Interviewer: The target is an ArsR family transcriptional regulator from Bradyrhizobium: METERPLETIRQDIGRHEKRKPLFNQYHRQMLDPLRDRDWVSSSKLPDHPGTTLALLRNGWMERRSTGEGVEYRMTEAGLTELSRPR

The starting nanobody, numbered sequentially like the target, is: QVQLVESGGSLVQPGGSLRLSCAASGRTSEIAVVGWFRQAPGKEREFVAAISKLTGSTNYADSAKGRFTLSRDNTKNTVYLQMNSLKPDDTAVYYCAAISLYIIAIDESEYDYWGQGTQVTVSS

The two are predicted to dock like this:
Amino acid sequence: METERPLETIRQDIGRHEKRKPLFNQYHRQMLDPLRDRDWVSSSKLPDHPGTTLALLRNGWMERRSTGEGVEYRMTEAGLTELSRPR
Amino acid sequence: QVQLVESGGSLVQPGGSLRLSCAASGRTSEIAVVGWFRQAPGKEREFVAAISKLTGSTNYADSAKGRFTLSRDNTKNTVYLQMNSLKPDDTAVYYCAAISLYIIAIDESEYDYWGQGTQVTVSS
Repeated sequence: METERPLETIRQDIGRHEKRKPLFNQYHRQMLDPLRDRDWVSSSKLPDHPGTTLALLRNGWMERRSTGEGVEYRMTEAGLTELSRPR
Repeated sequence: QVQLVESGGSLVQPGGSLRLSCAASGRTSEIAVVGWFRQAPGKEREFVAAISKLTGSTNYADSAKGRFTLSRDNTKNTVYLQMNSLKPDDTAVYYCAAISLYIIAIDESEYDYWGQGTQVTVSS
């Protein structure tokens, strides 16, 4: 049962008292797959999933930059490492 | 709880050089990108340069390219702006700012934390 067991907030288990940071999951993989070449890619060519995008940018698995015409994303080395790890 | 403090601003002759520092304290692990902005008298604040703490990727405004160089020392939680070939037009208050996401942004509205500024004056 994979979805209901985040880091808990109860006191008897220290790791469970603080929520664990989100683990690298299937939605992160889906977003990063088109970025495997580590090139900058226009936001218009990527899945539109704001929550996943925010998580990738927060964790440093992806970076965003502004261009004169919009925004682009690139997978970082850290993101490639996660994408390449066995589950 | 992130604090940013700029230093290194001073009076310098045209053609001279100056290195600004942006020192971060508090929850520095929250800092992903550091940027520099400046505001000259009578002008709007403008982007100068930004650097990713993780990758070292940079973005420079056209006015800074070729003359200014960003660098970082992650062990000291400090970003440096080396300014060479200074001109009177570079006279301004320089601000460092930071974002908690890996967004190398040119728009000041993206920046979460701000320092109080350091004055750079290039004498004519």

Designer: All structures and outcomes here are computed predictions, untested by experiment.

Interviewer: Are binder mutations L to N at position 54 and L to R at position 101 likely to strengthen binding?

Designer: No, they probably weaken it greatly. In the starting design, binder L54 rests against target G60 and T76, and binder L101 against target L54, L57 and R58. The mutant has no reliable placement, perhaps because polar replacements spoil that packing.

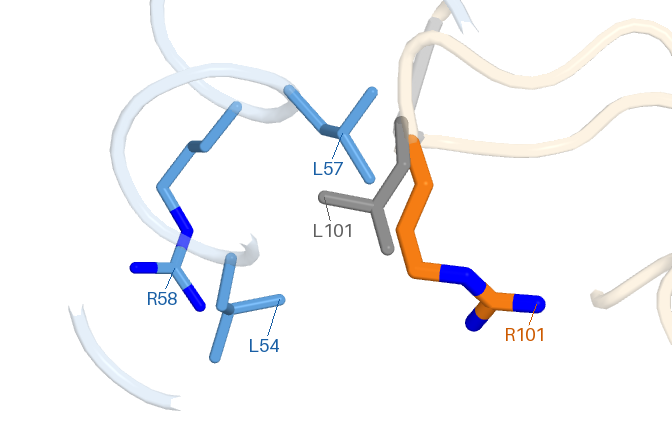
L to R at position 101, overlaid on the earlier pose near target L54, L57 and R58, with the old side chain gray, the new orange and target residues blue. Dashes in these pictures mark polar contacts in a single prediction; some don't hold up in repeat predictions, and the text doesn't count them.

Interviewer: How would you characterise N to Q at position 59 with I to L at position 104?

Designer: Predicted binding improves, making this the current lead. Binder N59 only grazes target S66, whereas the longer glutamine hydrogen-bonds to its backbone. Binder L104 keeps a backbone hydrogen bond with target R64 and adds packing against R65. Either gain may offset binder S52's lost hydrogen bond to target E63.

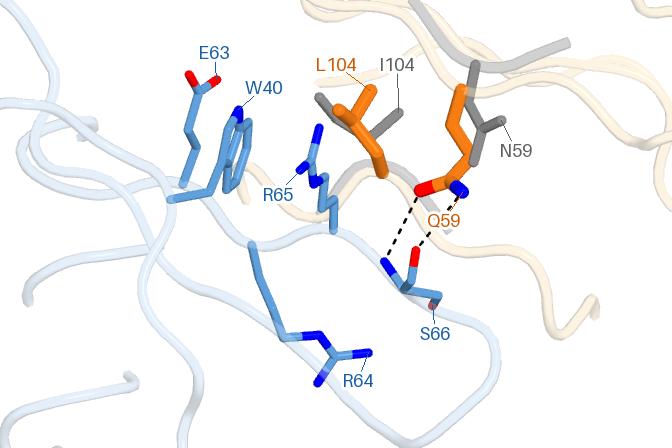
N to Q at position 59 and I to L at position 104, near target R64, R65 and S66.

Interviewer: Will L to Q at position 104 make binding worse?

Designer: Yes, far worse in the prediction, with no convincing pose. Leucine lies against target R65, and a polar amide may replace that hydrocarbon contact poorly.

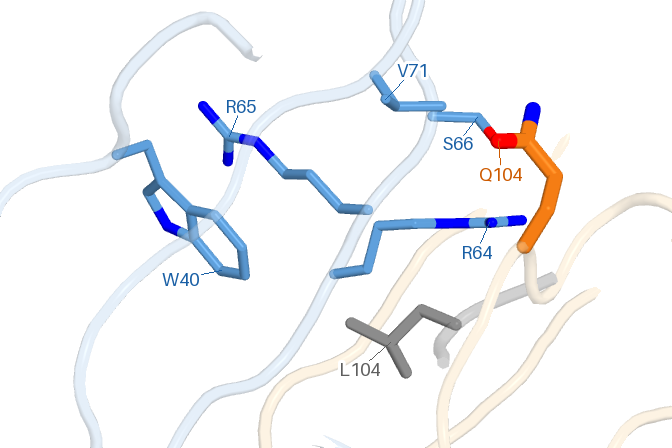
L to Q at position 104, overlaid on the earlier pose near target R64 and R65.

Interviewer: Is binding preserved, improved or reduced by L to D at position 104?

Designer: Sharply reduced, the model suggests, and no dependable complex emerges. Aspartate could in principle attract target R65, but leucine's packing seems to matter more.

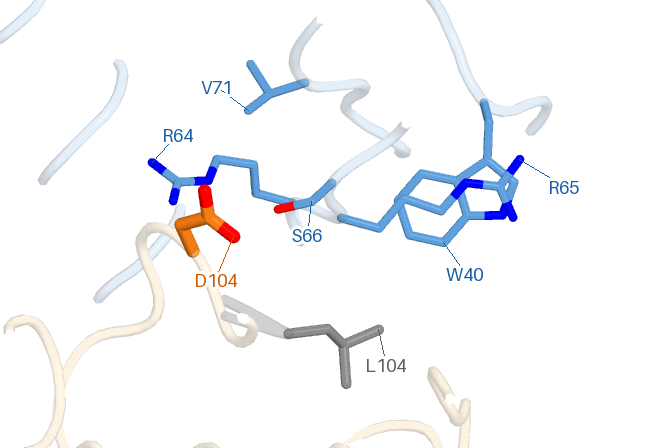
L to D at position 104, overlaid on the earlier pose near target R64 and R65.

Interviewer: Beneficial, detrimental or neutral: Y to F at position 102 with I to T at position 103?

Designer: Strongly detrimental, as modelled. Binder Y102 makes backbone hydrogen bonds with target L57 and R64 and touches G60 and E63, while binder I103 leans on target L57 and R64. The mutant's placement is uncertain; either the missing hydroxyl or the smaller, polar threonine could be responsible.

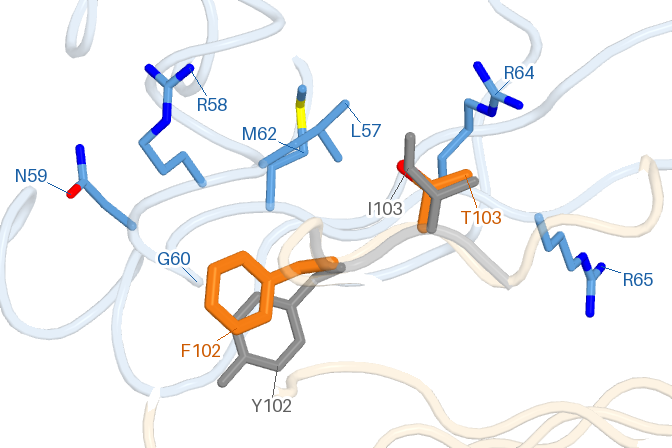
Y to F at position 102 and I to T at position 103, overlaid on the earlier pose near target L57, G60 and R64.

Interviewer: Is T to K at position 55 likely to strengthen binding?

Designer: No, it probably weakens it severely. Binder T55, in CDR2, hydrogen-bonds to target E63 and nestles against E63 and T76. Lysine gives no trustworthy pose, so its complementary charge apparently cannot replace that compact fit.

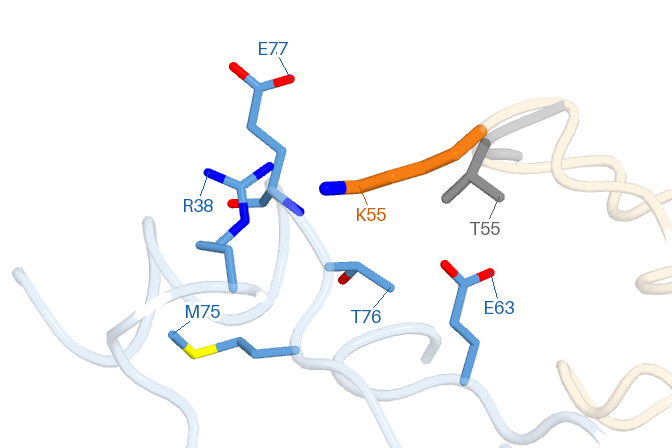
T to K at position 55, overlaid on the earlier pose near target E63 and T76.

Interviewer: Characterise T to N at position 55 with L to S at position 104.

Designer: Predicted binding is badly impaired, with no settled pose. Asparagine may miss threonine's bond to target E63, and serine offers little to pack against target R65, but their effects cannot be separated.

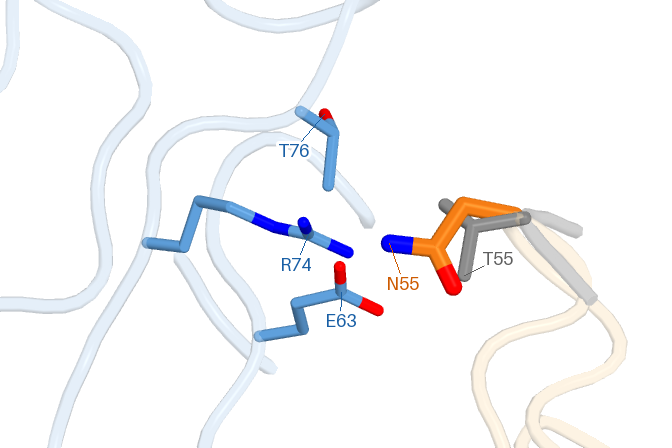
T to N at position 55, overlaid on the earlier pose near target E63, R74 and T76.

Interviewer: Will I to L at position 103 make binding worse?

Designer: Yes, much worse, by prediction. Isoleucine fits against target L57 and R64, yet its equally hydrophobic isomer leaves the binder without a reliable position. Side-chain shape seems important here.

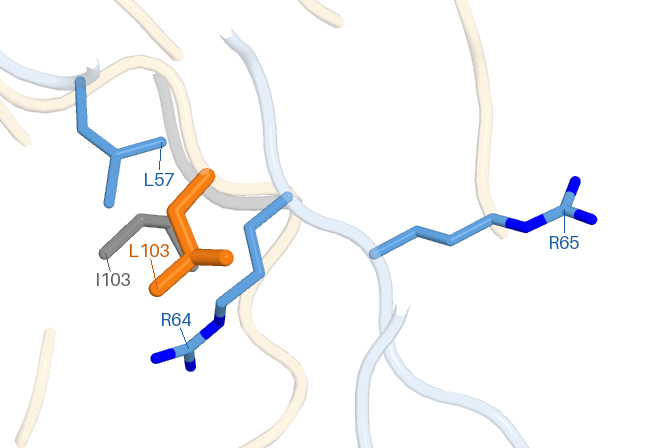
I to L at position 103, overlaid on the earlier pose near target L57 and R64.

Interviewer: Is binding preserved, improved or reduced after I to Y at position 103 with E to Y at position 110?

Designer: Greatly reduced in the model, and the pose changes. Binder Y103 leaves target L57, lying against R64 and R65 and hydrogen-bonding to S66. Binder position 110 trades its salt bridge with target R64 for contact with L7. The new contacts apparently do not compensate.

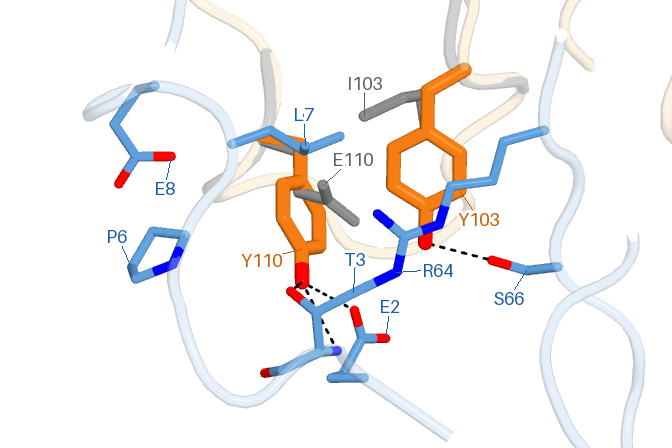
I to Y at position 103 and E to Y at position 110, with the old binder overlaid on the new pose near target L7, R64 and S66.

Interviewer: Beneficial, detrimental or neutral: I to L at position 99?

Designer: Strongly beneficial in the prediction, and this mutant becomes the current lead. Neither residue touches the target consistently, so contacts do not explain the gain. Leucine might help shape CDR3, but that is conjecture.

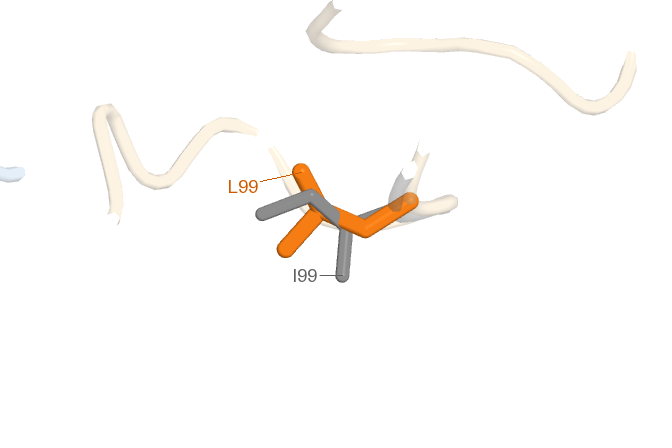
I to L at position 99, with no target residue close enough to show.

Interviewer: Is L to R at position 101 with I to L at position 106 likely to strengthen binding?

Designer: No, it probably weakens it considerably. Binder position 101 keeps contact with target L54 but loses R58, while binder position 106 still meets target S66. Repulsion between the arginines is plausible, though neither mutation is isolated.

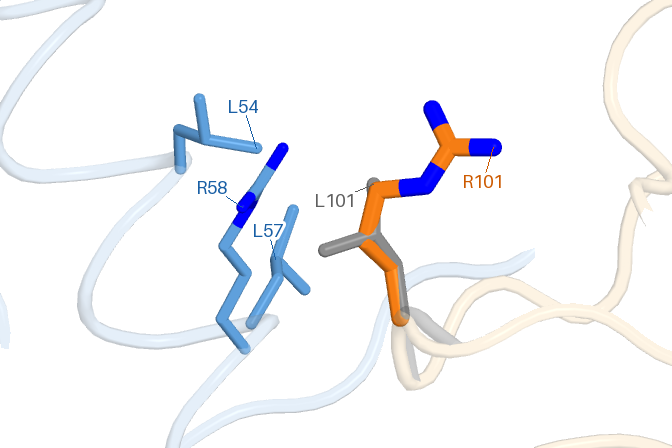
L to R at position 101, near target L54, L57 and R58.

Interviewer: Characterise I to H at position 106.

Designer: Computed binding is heavily impaired. Isoleucine rests on target S66, whereas histidine finds no lasting contact, perhaps because its polar ring fits poorly. Binder Q59 gains packing against target R65, apparently too little to compensate.

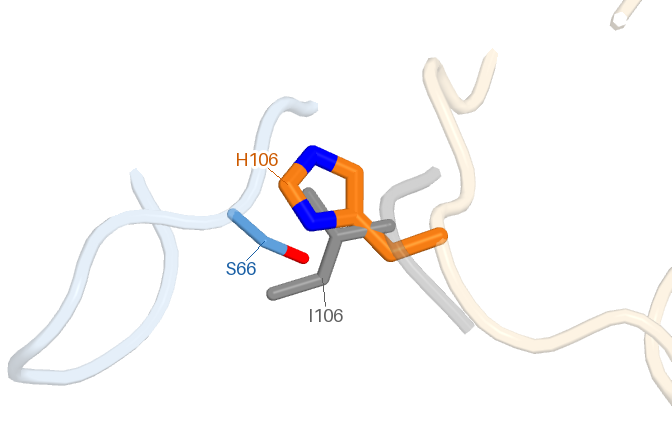
I to H at position 106, near target S66.

Interviewer: Will Y to A at position 102 with I to T at position 106 make binding worse?

Designer: Yes, it is expected to be far worse. Binder A102 retains both backbone bonds and contact with target E63 but loses G60, and binder T106 merely brushes target S66. Either smaller side chain could explain the drop.

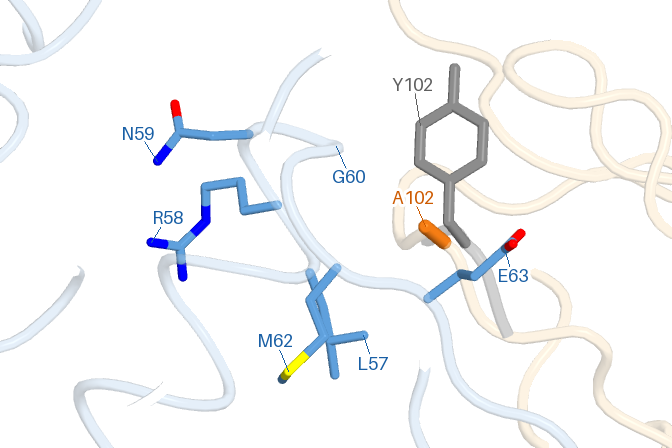
Y to A at position 102, near target L57, G60 and E63.

Interviewer: Is binding preserved, improved or reduced by I to W at position 103 with I to V at position 106?

Designer: Markedly reduced, as computed. Valine still reaches target S66, but tryptophan keeps only target R64, losing L57. Binder E110 also loses its salt bridge to target R64, possibly disturbed by the bulky ring.

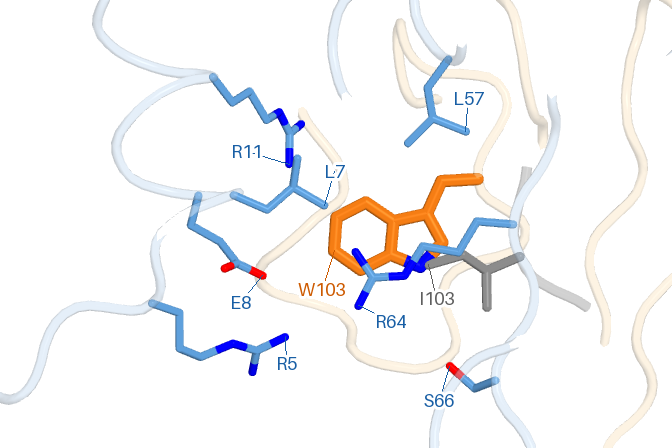
I to W at position 103, near target L57 and R64.

Interviewer: Beneficial, detrimental or neutral: T to H at position 55 with S to D at position 57?

Designer: Highly detrimental by prediction, with no credible pose. In the current lead, both binder hydroxyl residues hydrogen-bond to target E63, and binder S57 also bonds to target R74. Histidine may crowd the site, or aspartate may repel the glutamate.

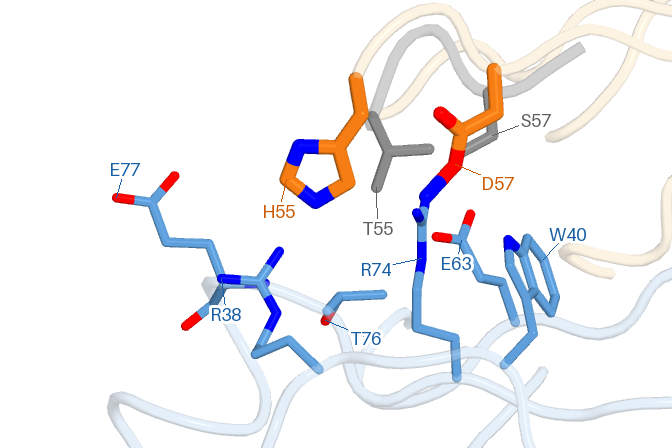
T to H at position 55 and S to D at position 57, overlaid on the earlier pose near target E63 and R74.

Interviewer: Is I to T at position 106 alone likely to strengthen binding?

Designer: No, it is probably neutral, so the current lead stays. Packing against target S66 fades to a light touch at little apparent cost. That points to alanine at binder position 102 as the main problem in the earlier pair.

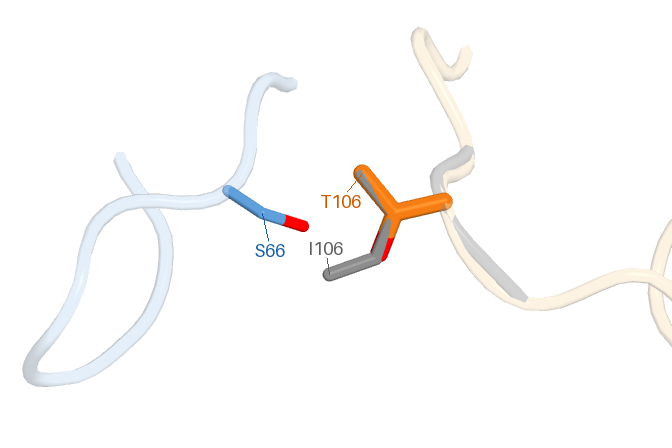
I to T at position 106, with the old binder overlaid on the new pose near target S66.

Interviewer: Characterise L to I at position 104.

Designer: Modelled binding is greatly impaired. This reversion keeps the backbone bond with target R64 but loses packing against R65, suggesting that leucine's branching, farther from the backbone, suits this spot.

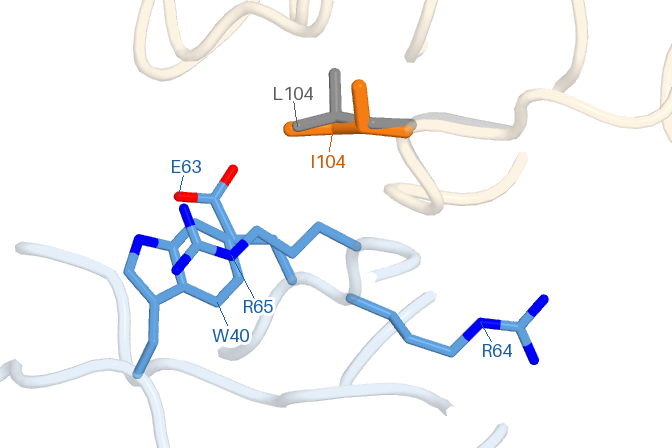
L to I at position 104, near target R64 and R65.

Interviewer: Will S to Y at position 52 make binding worse?

Designer: Yes, far worse in the model. Binder S52 only skims target E63, and tyrosine yields no reliable complex, perhaps for lack of room.

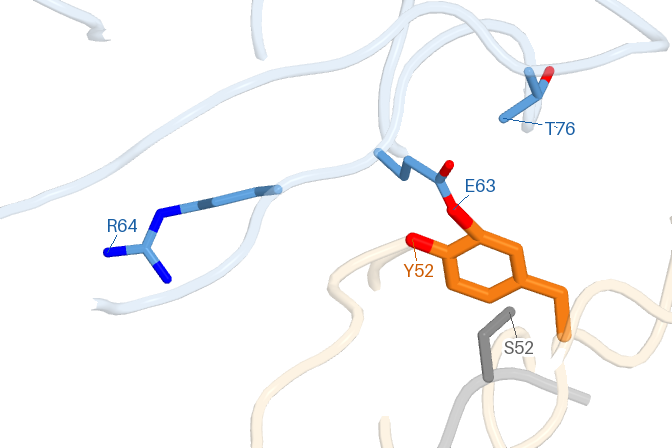
S to Y at position 52, near target E63, R64 and T76.

Interviewer: Which design comes out best overall?

Designer: It carries N to Q at position 59 and I to L at positions 99 and 104. It has a confidently modelled interface and is predicted to bind far better than the start: QVQLVESGGSLVQPGGSLRLSCAASGRTSEIAVVGWFRQAPGKEREFVAAISKLTGSTQYADSAKGRFTLSRDNTKNTVYLQMNSLKPDDTAVYYCAALSLYILAIDESEYDYWGQGTQVTVSS

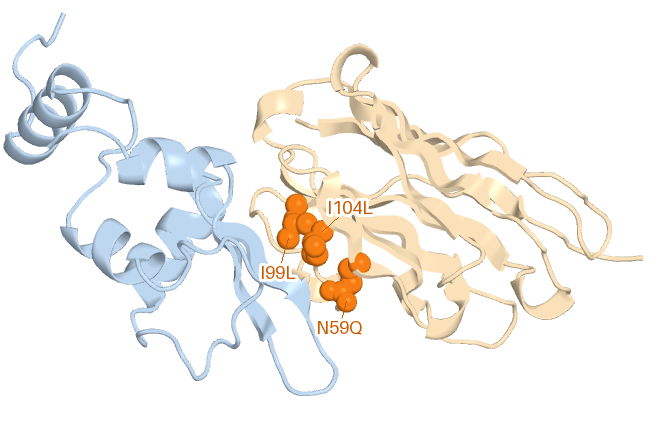
The final complex, with the target pale blue, the binder pale orange and side chains that differ from the start as orange spheres.

Interviewer: What does this target want from a binder?

Designer: The predictions favor a CDR3 that hydrogen-bonds, backbone to backbone, with target L57 and R64 and surrounds those bonds with closely fitted side chains. On the binder, that means leucine at 101, tyrosine at 102, isoleucine at 103 and leucine at 104, with E110 pairing with target R64. Leucine is favored at binder position 99 without steady contact, and 106 accepts isoleucine or threonine.

In CDR2, they favor small hydroxyl residues at 52, 55 and 57 near target E63. Binder Q59 reaches the backbone of target S66, though its separate contribution is unknown.

They argue against bulky replacements at binder positions 52 and 55, histidine at 106 and polar residues at 104. Even exchanging leucine and isoleucine is predicted to be costly at 103 and 104, where shape appears to count alongside hydrophobicity.